Student: The target is a MoaD/ThiS family protein from Solirubrobacterales: MIHVRVRLGVGLARLAPAPVVSLDLPDDATVADALASLGAAQPDLAGPLHSALPVVGGEHAHRGRPLASGDEVALLMPISGGT

The starting minibinder is: SRTREAMIRLMERLVERYNLNMSEEEIEEIVILFIIFYRYFGGDREVFAEKFYKVAKFYGIEEGDAEAILDEMIRLYESQ

Predicted structure:
């Protein structure tokens, strides 16, 4: 298992009891797996997570990006081009 | 990174200048979003500005202030 922290950006943090969520994930987990685990644990986030922008180390992280234990994923609420 | 830190310090000064109500976390978020959007959309200044203005509105920055702030952020970022 790897231990990953998810930091919720301001817009998402309003939908959760805490601004940081700790996850235990399989050793081969990706950003996508972290988002799926978070959405399953916190249903109010599941919809908004589809449009969230994941950031690791201050850079955009594609959903297929592998995670390592101790990683922190920031989830920012991007304004999509249509809204 | 040195560029991100410089941008954060600029944004801190702009928060004071424009009397914005933004936390340290919000300042980091808008700087990260600026850099990402510049990387993806910086080749089309009008599209980039439009996307940044929506981000600025999300963080409570008035449209007129957002234009001035974006100009300063672009100027610093392109000088790095």
């Amino acid at each position: 298992m790897i231990h990953v922290r998810v930091r919720l950006g301001v817009g998402l943090a309003r939908l959760a009891p805490a601004p940081v969520v700790s996850l235990d994930l399989p050793d081969d987990a990706t950003v996508a797996d972290a988002l799926a685990s978070l959405g399953a644990a916190q249903p109010d986030l599941a919809g908004p997570l589809h449009s969230a922008l994941p950031v690791v180390g201050g850079e955009h992280a594609h959903r297929g990006r592998p995670l390592a234990s101790g990683d922190e994923v920031a989830l920012l609420m991007p304004i999509s081009g249509g809204t | 990174s040195r560029t991100r830190e410089a941008m954060i310090r600029l944004m801190e000064r702009l928060v004071e200048r424009y009397n914005l109500n933004m936390s340290e976390e919000e300042i980091e978020e808008i700087v990260i979003l600026f850099i990402i959007f510049y990387r993806y959309f910086g080749g089309d200044r009008e599209v980039f500005a439009e996307k940044f203005y929506k981000v600025a509105k999300f963080y409570g920055i008035e449209e007129g202030d957002a234009e001035a702030i974006l100009d300063e952020m672009i100027r610093l970022y392109e000088s790095q």

Every structure and binding outcome here comes from computation, not experiment.

The first trial is Y40E, in the binder's second helix, where Y40 hydrogen-bonds to the target's H60. How does it alter the predicted interaction?

Tutor: The predicted interaction is enhanced, so Y40E is carried forward. Glutamate keeps the hydrogen bond, and its flexible carboxylate may suit the histidine better than the bulky ring does.

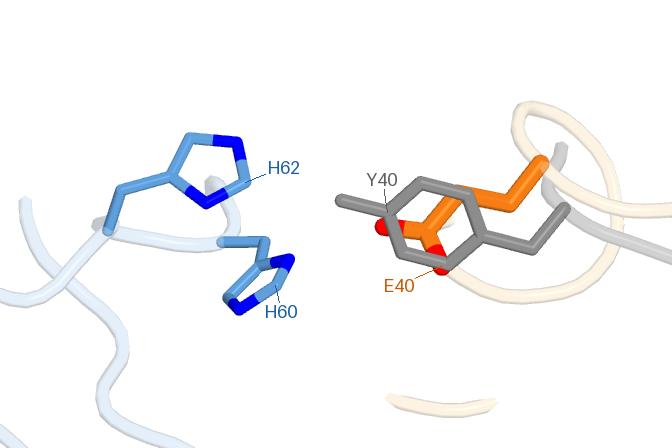
Y40E near the target's H60 and H62, with the old side chain gray, the new one orange and target residues blue. Throughout, dashed lines are the polar contacts of just the one model drawn; the discussion ignores those that don't recur across predictions.

Student: In the same helix, F37 grazes the target's I79. If we swap in F37L, does the binder hold on any differently?

Tutor: Yes, it is predicted to lose hold, so F37 stays. Leucine rests against I79, and the binder's K51 gains a hydrogen bond to the backbone of target S80. But binder E29 and I36 lose their packing with target V10 and L53, which probably outweighs those gains.

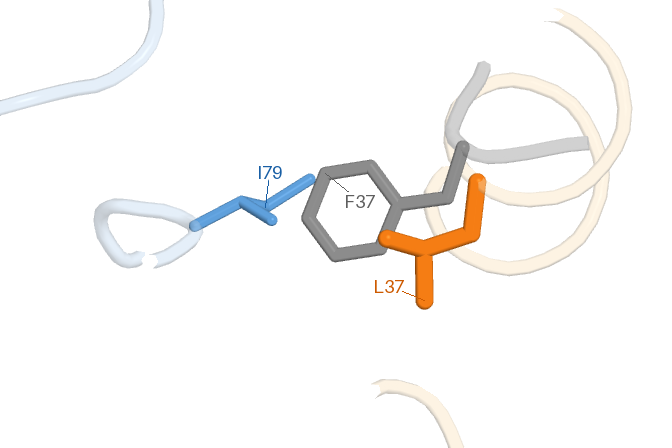
F37L beside the target's I79.

Student: Consider E25Q, also in helix 2. E25 starts out salt-bridged to the target's R7, but has no lasting contact in the running best. Does this raise, lower or preserve predicted binding?

Tutor: It raises predicted binding and is kept. Q25 settles against the target's V10, plausibly because a neutral amide is easier to place beside a nonpolar side chain than a charge is.

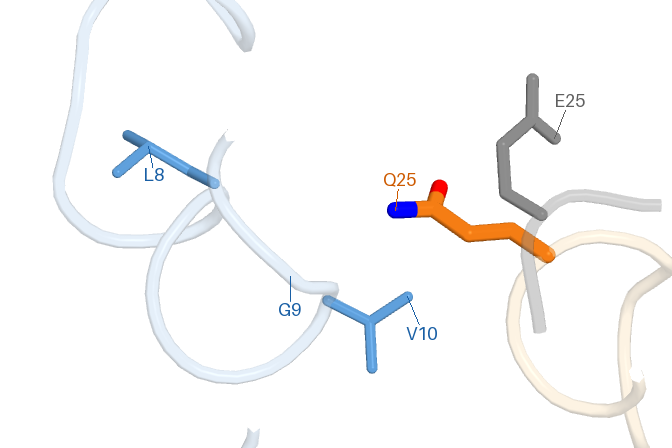
E25Q with the target's L8, G9 and V10.

Student: I32, midway along helix 2, lies against the target's V55 and L76. How does I32R fare against the running best?

Tutor: It fares worse in the prediction and is dropped. Arginine only skims target V55, A74 and L76, and binder I36 loses contact with target H60. These hydrophobic strand residues likely offer a charged group little in return for shedding its water.

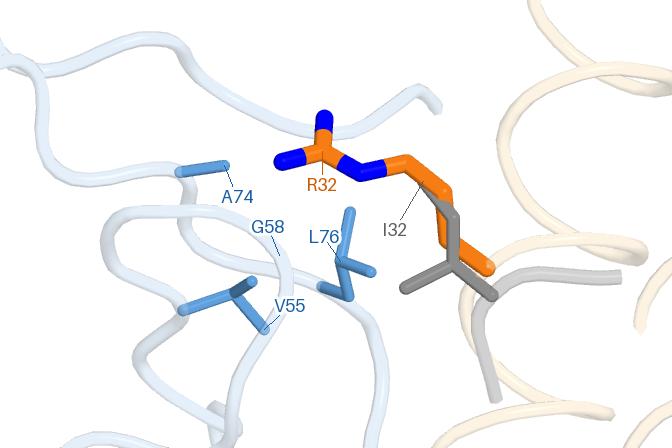
I32R with the target's V55, G58, A74 and L76.

Student: The binder's E40 hydrogen-bonds to the target's H60. What does E40M do to the modelled interaction?

Tutor: It leaves the modelled interaction about unaltered, and E40 stays. Methionine finds no stable partner, but binder F58 and Y59 gain packing with target V10, which may offset the missing hydrogen bond.

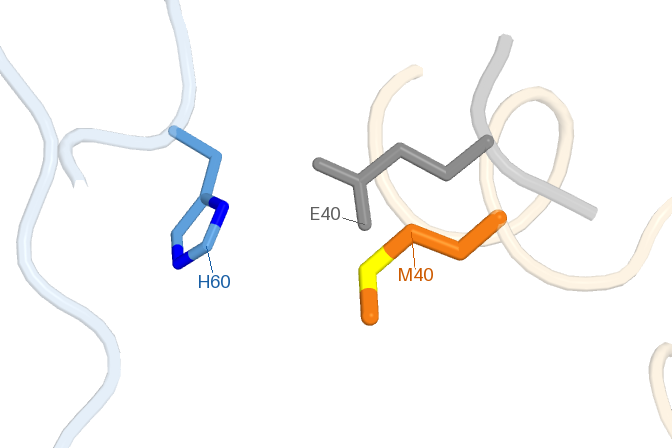
E40M near the target's H60.

Student: Next door, R39 brushes the target's E59. Does R39K change the binder's hold?

Tutor: Yes, it is predicted to hold on better, and K39 joins the running best. Lysine preserves the positive charge near that acidic loop residue, but makes no consistent contact in this model, so the contacts don't explain the gain.

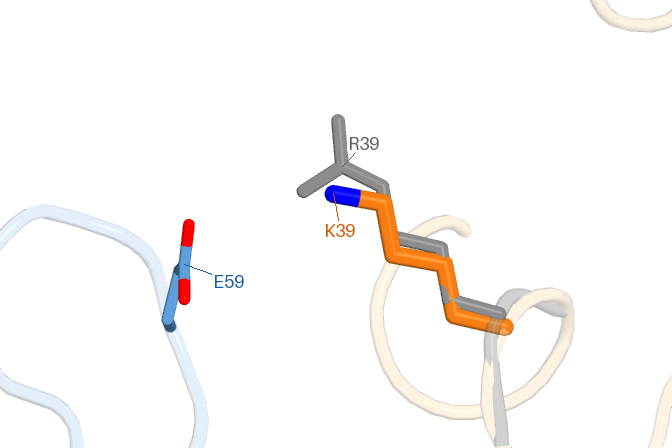
R39K near the target's E59.

Student: Consider K54R, in helix 3. K54 lightly touches the target's M77, S80 and T83. Does computed binding rise, fall or hold?

Tutor: Computed binding falls, so K54 remains. Arginine makes similarly faint contacts, now with target I79, G82 and T83. Its larger head group finds no firm partner on this tail, though that hardly accounts for the loss.

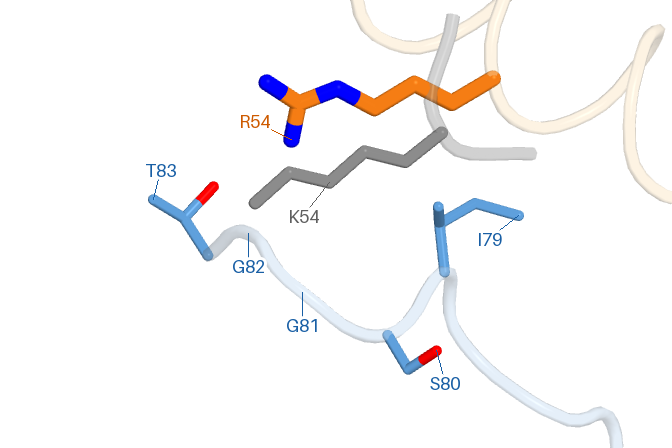
K54R beside the target's I79 through T83.

Student: In helix 2, I36 sits against the target's L53 and H60. How does I36V compare with the running best?

Tutor: It is predicted to fare worse and is set aside. Valine contacts target E59 and H60 but no longer L53. Being one carbon shorter, it probably fills this site less well.

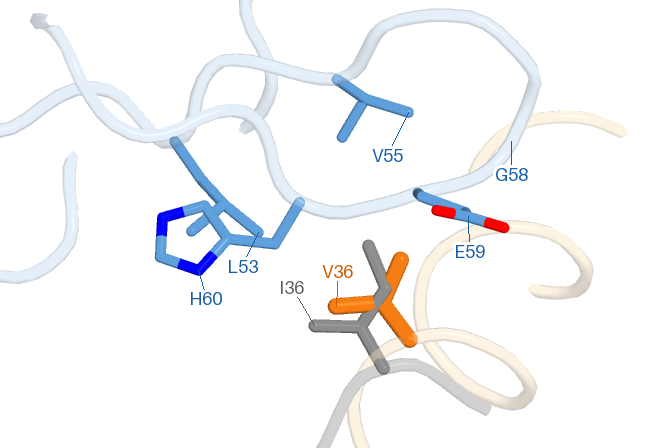
I36V with the target's L53, V55, E59 and H60.

Student: F58, in helix 3, presses against the target's G11 and M77. How does F58L affect the interaction?

Tutor: The predicted interaction is greatly diminished, so F58 stays. Leucine retains only M77, and binder Q25 and E29 both lose their packing with target V10. The cost may come from unsettling that neighboring patch.

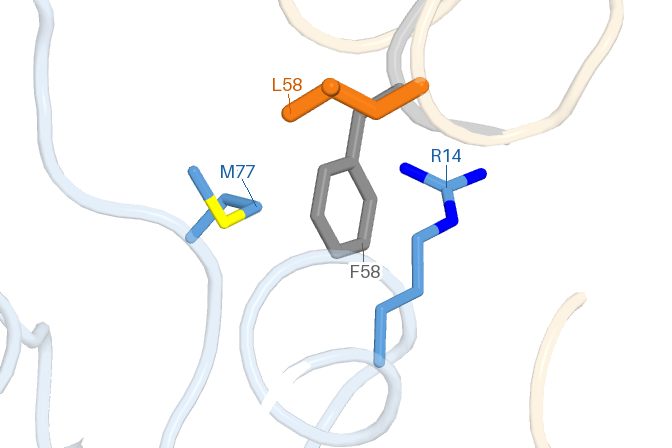
F58L near the target's R14 and M77, with the old binder laid onto the new pose.

Student: V47, also in helix 3, has no regular contact with the target. With V47I, does the binder hold on any differently?

Tutor: Not really; the predicted hold is about the same, and V47 is retained. Isoleucine doesn't engage the target either, so the extra carbon presumably has nothing to add.

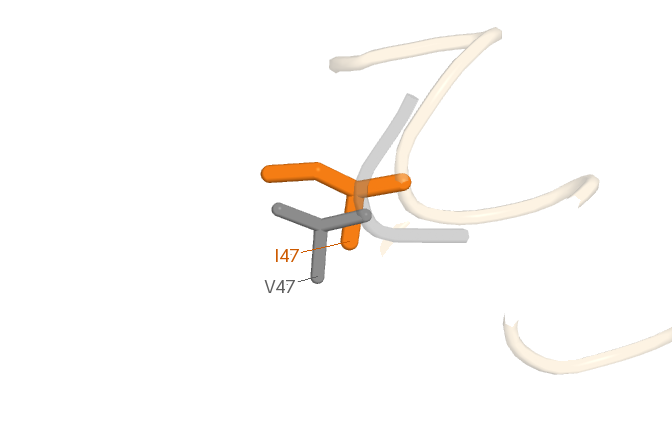
V47I, with no target residue close enough to be drawn.

Student: Consider Q25M, where the binder's Q25 rests on the target's V10. Does it raise, lower or preserve binding?

Tutor: It lowers predicted binding sharply, so Q25 stays. Methionine still lies against V10, so nonpolar contact alone seems insufficient. Glutamine's amide can also hydrogen-bond to nearby backbone, which may be what methionine lacks.

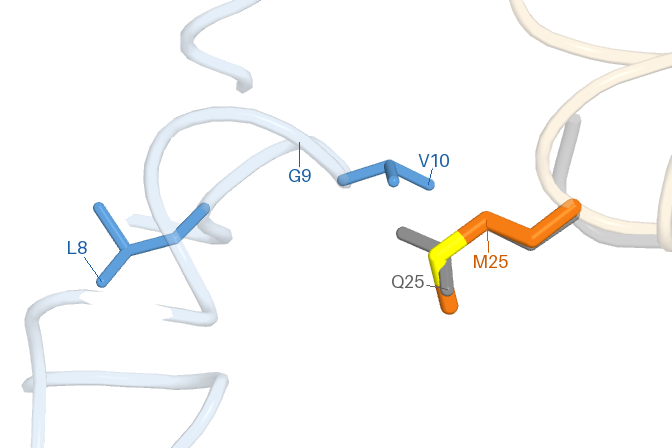
Q25M with the target's L8, G9 and V10.

Student: Back to the binder's F58, against the target's G11 and M77. How does F58G fare beside the running best?

Tutor: It fares better in the prediction and is carried forward. Glycine only grazes target I79, but the binder's neighboring Y59 now packs against that residue. Since leucine does much worse here, smaller is not simply better. Perhaps removing the side chain altogether allows a fit that neither large residue permits, even though glycine usually destabilizes helices.

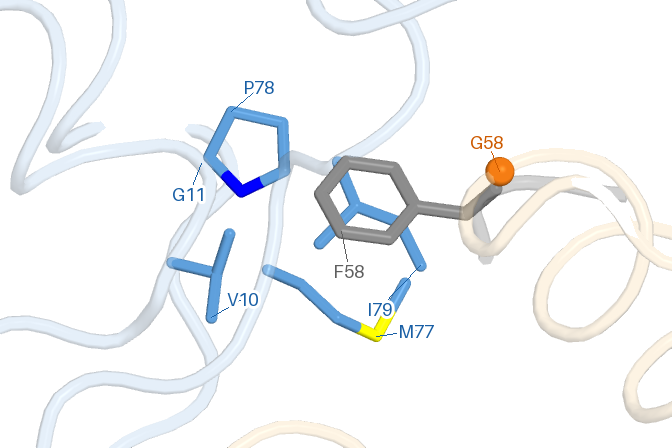
F58G with the target's V10, G11, M77, P78 and I79.

Student: The binder's Q25 now hydrogen-bonds to the backbone of target L8 and touches V10. How does the reversal, Q25E, alter the interaction?

Tutor: The modelled interaction is diminished, and Q25 is kept. Glutamate still touches V10 and forms a salt bridge with target R7, but loses the backbone bond. An amide can donate a hydrogen bond, unlike a carboxylate or methionine, which would explain why glutamine leads both.

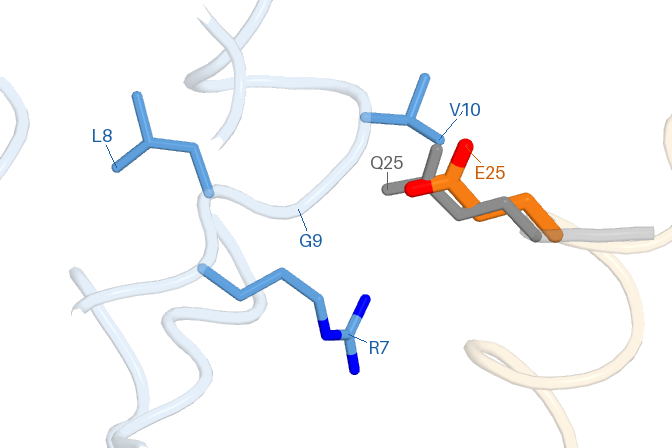
Q25E with the target's R7, L8, G9 and V10.

Student: E29, in helix 2, lies against the target's G9, V10 and L76 and hydrogen-bonds to the V10 backbone. Does E29N change the hold?

Tutor: Yes, the predicted hold is far weaker, so E29 stays. The binder has no reliable placement, leaving no new contacts to interpret. Asparagine is shorter and uncharged, and may be unable to reproduce both the backbone bond and the packing.

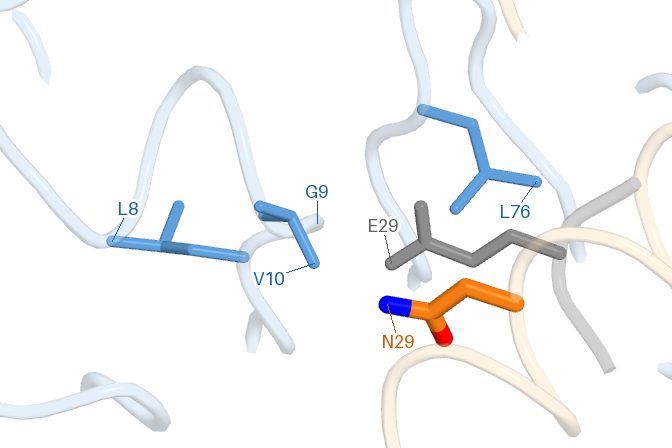
E29N with the target's L8, G9, V10 and L76.

Student: Consider I36V on the current running best, where I36 still meets the target's L53 and H60. Does binding rise, fall or hold?

Tutor: Predicted binding falls steeply, and I36 remains. Valine keeps both partners this time, and binder L33 gains target L53. However, binder L33 and V55 lose target M77, and binder Y59 loses target I79. The shorter side chain may seat the helix differently, at the expense of that loop.

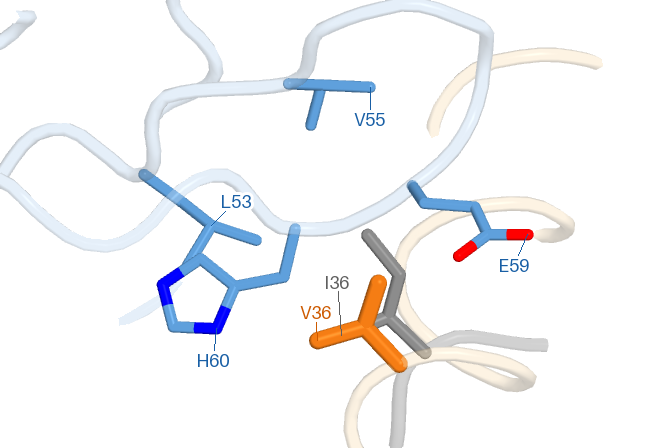
I36V with the target's L53, V55, E59 and H60.

Student: E26, in helix 2, contacts the target's V10. How does E26M fare against the running best?

Tutor: It is predicted to fare about equally, so E26 stays. Methionine makes the same contact, suggesting that the length of the side chain matters more here than its charge.

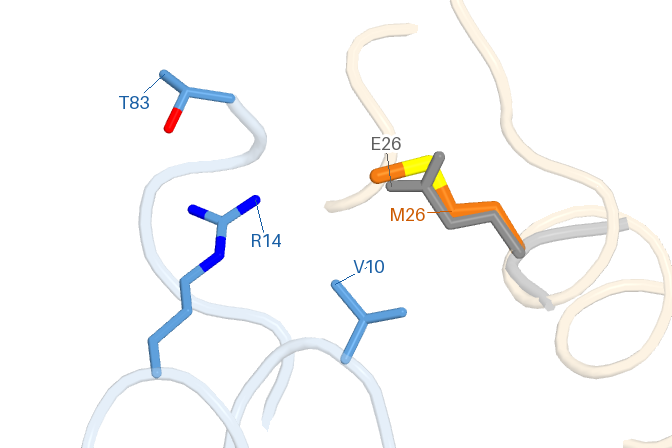
E26M with the target's V10, R14 and T83.

Student: The binder's E40 still hydrogen-bonds to the target's H60. What does E40A do to the interaction?

Tutor: The computed interaction is greatly diminished, and E40 is retained. Alanine makes no lasting contact and the binder shifts. Its F37 and V55 pick up target P78, while its L33 and V55 leave target M77 and its Y59 leaves target I79. Methionine is tolerated without the hydrogen bond, albeit in an earlier design, so lost side-chain length may matter too.

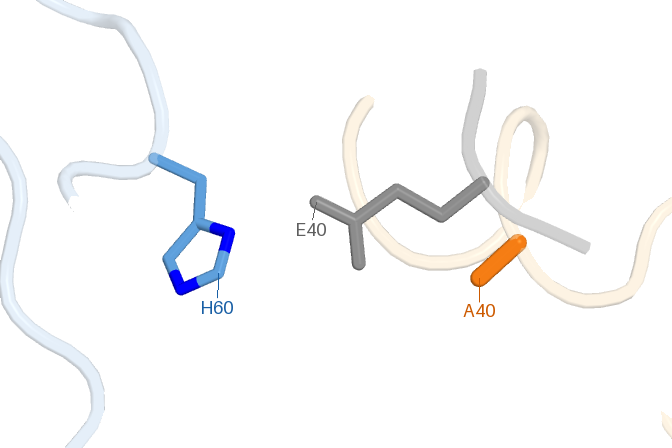
E40A near the target's H60.

Student: The binder's F37 now rests against the target's M77. If we swap in F37L here, is the hold any different?

Tutor: Yes, it is predicted to lose much of its hold, so F37 stays. Leucine has no stable contact. Binder V55 gains target P78, but binder L33 and V55 lose M77, and Y59 loses target I79. Both F37L trials disturb other contacts, so the ring probably supports the surrounding packing.

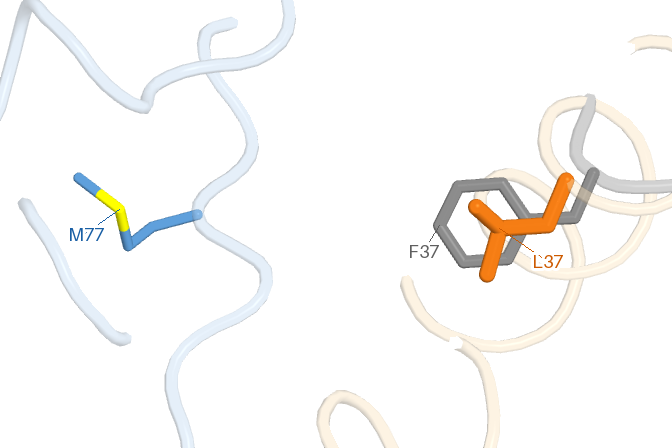
F37L near the target's M77.

Student: Consider K57M, in helix 3, where K57 makes no persistent target contact. Does it raise, lower or preserve binding?

Tutor: It lowers predicted binding and is not kept. Methionine makes no persistent contact either, so the contacts leave this unexplained.

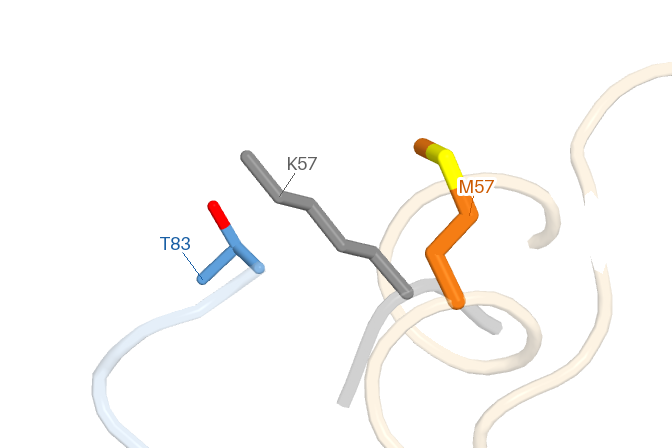
K57M near the target's T83.

Student: Which design is best overall, and what does this target want from a binder?

Tutor: The best carries E25Q, R39K, Y40E and F58G. It is predicted to bind far better than the start, with a confidently modelled interface: SRTREAMIRLMERLVERYNLNMSEQEIEEIVILFIIFYKEFGGDREVFAEKFYKVAKGYGIEEGDAEAILDEMIRLYESQ

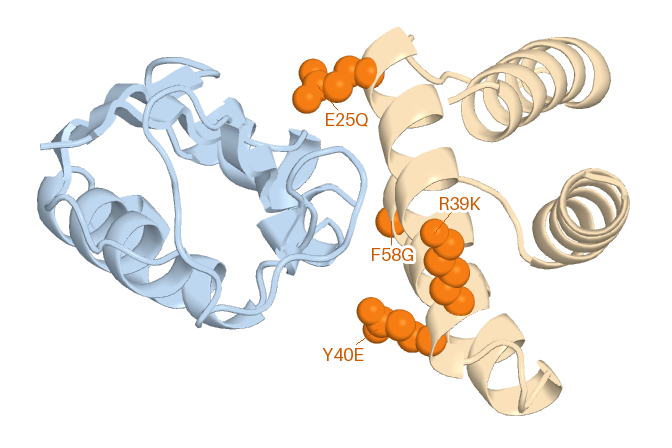
The final complex, with the target pale blue, the binder pale orange and side chains that differ from the start as orange spheres.

Tutor: The predictions favor an interface carried by helix 2, with a hydrophobic middle and polar ends. At one end, binder Q25 and E29 hydrogen-bond to the backbone of target L8 and V10 while packing around V10. Position 25 favors a neutral amide, position 29 glutamate over asparagine, and position 26 accepts glutamate or methionine.

In the middle, they favor full-sized hydrophobic residues: binder I32 against target V55 and L76, I36 against L53 and H60, and aromatic F37 against M77. Binder L33 also meets L76 and M77, though it is never varied.

At the other end, they favor lysine at binder position 39, which forms a salt bridge with target E59 in the final model, and a long, flexible residue at 40, such as glutamate bonding to target H60. In helix 3, they favor glycine at 58, with binder V55 against target M77 and Y59 against I79.

The predictions argue against arginine at binder position 32 or 54, methionine at 25 or 57, leucine at 58, and the smaller side chains tried at 29, 36 and 37, as well as alanine at 40. An added contact, even a salt bridge, is not enough when backbone hydrogen bonds or the packing around target V10 and M77 give way.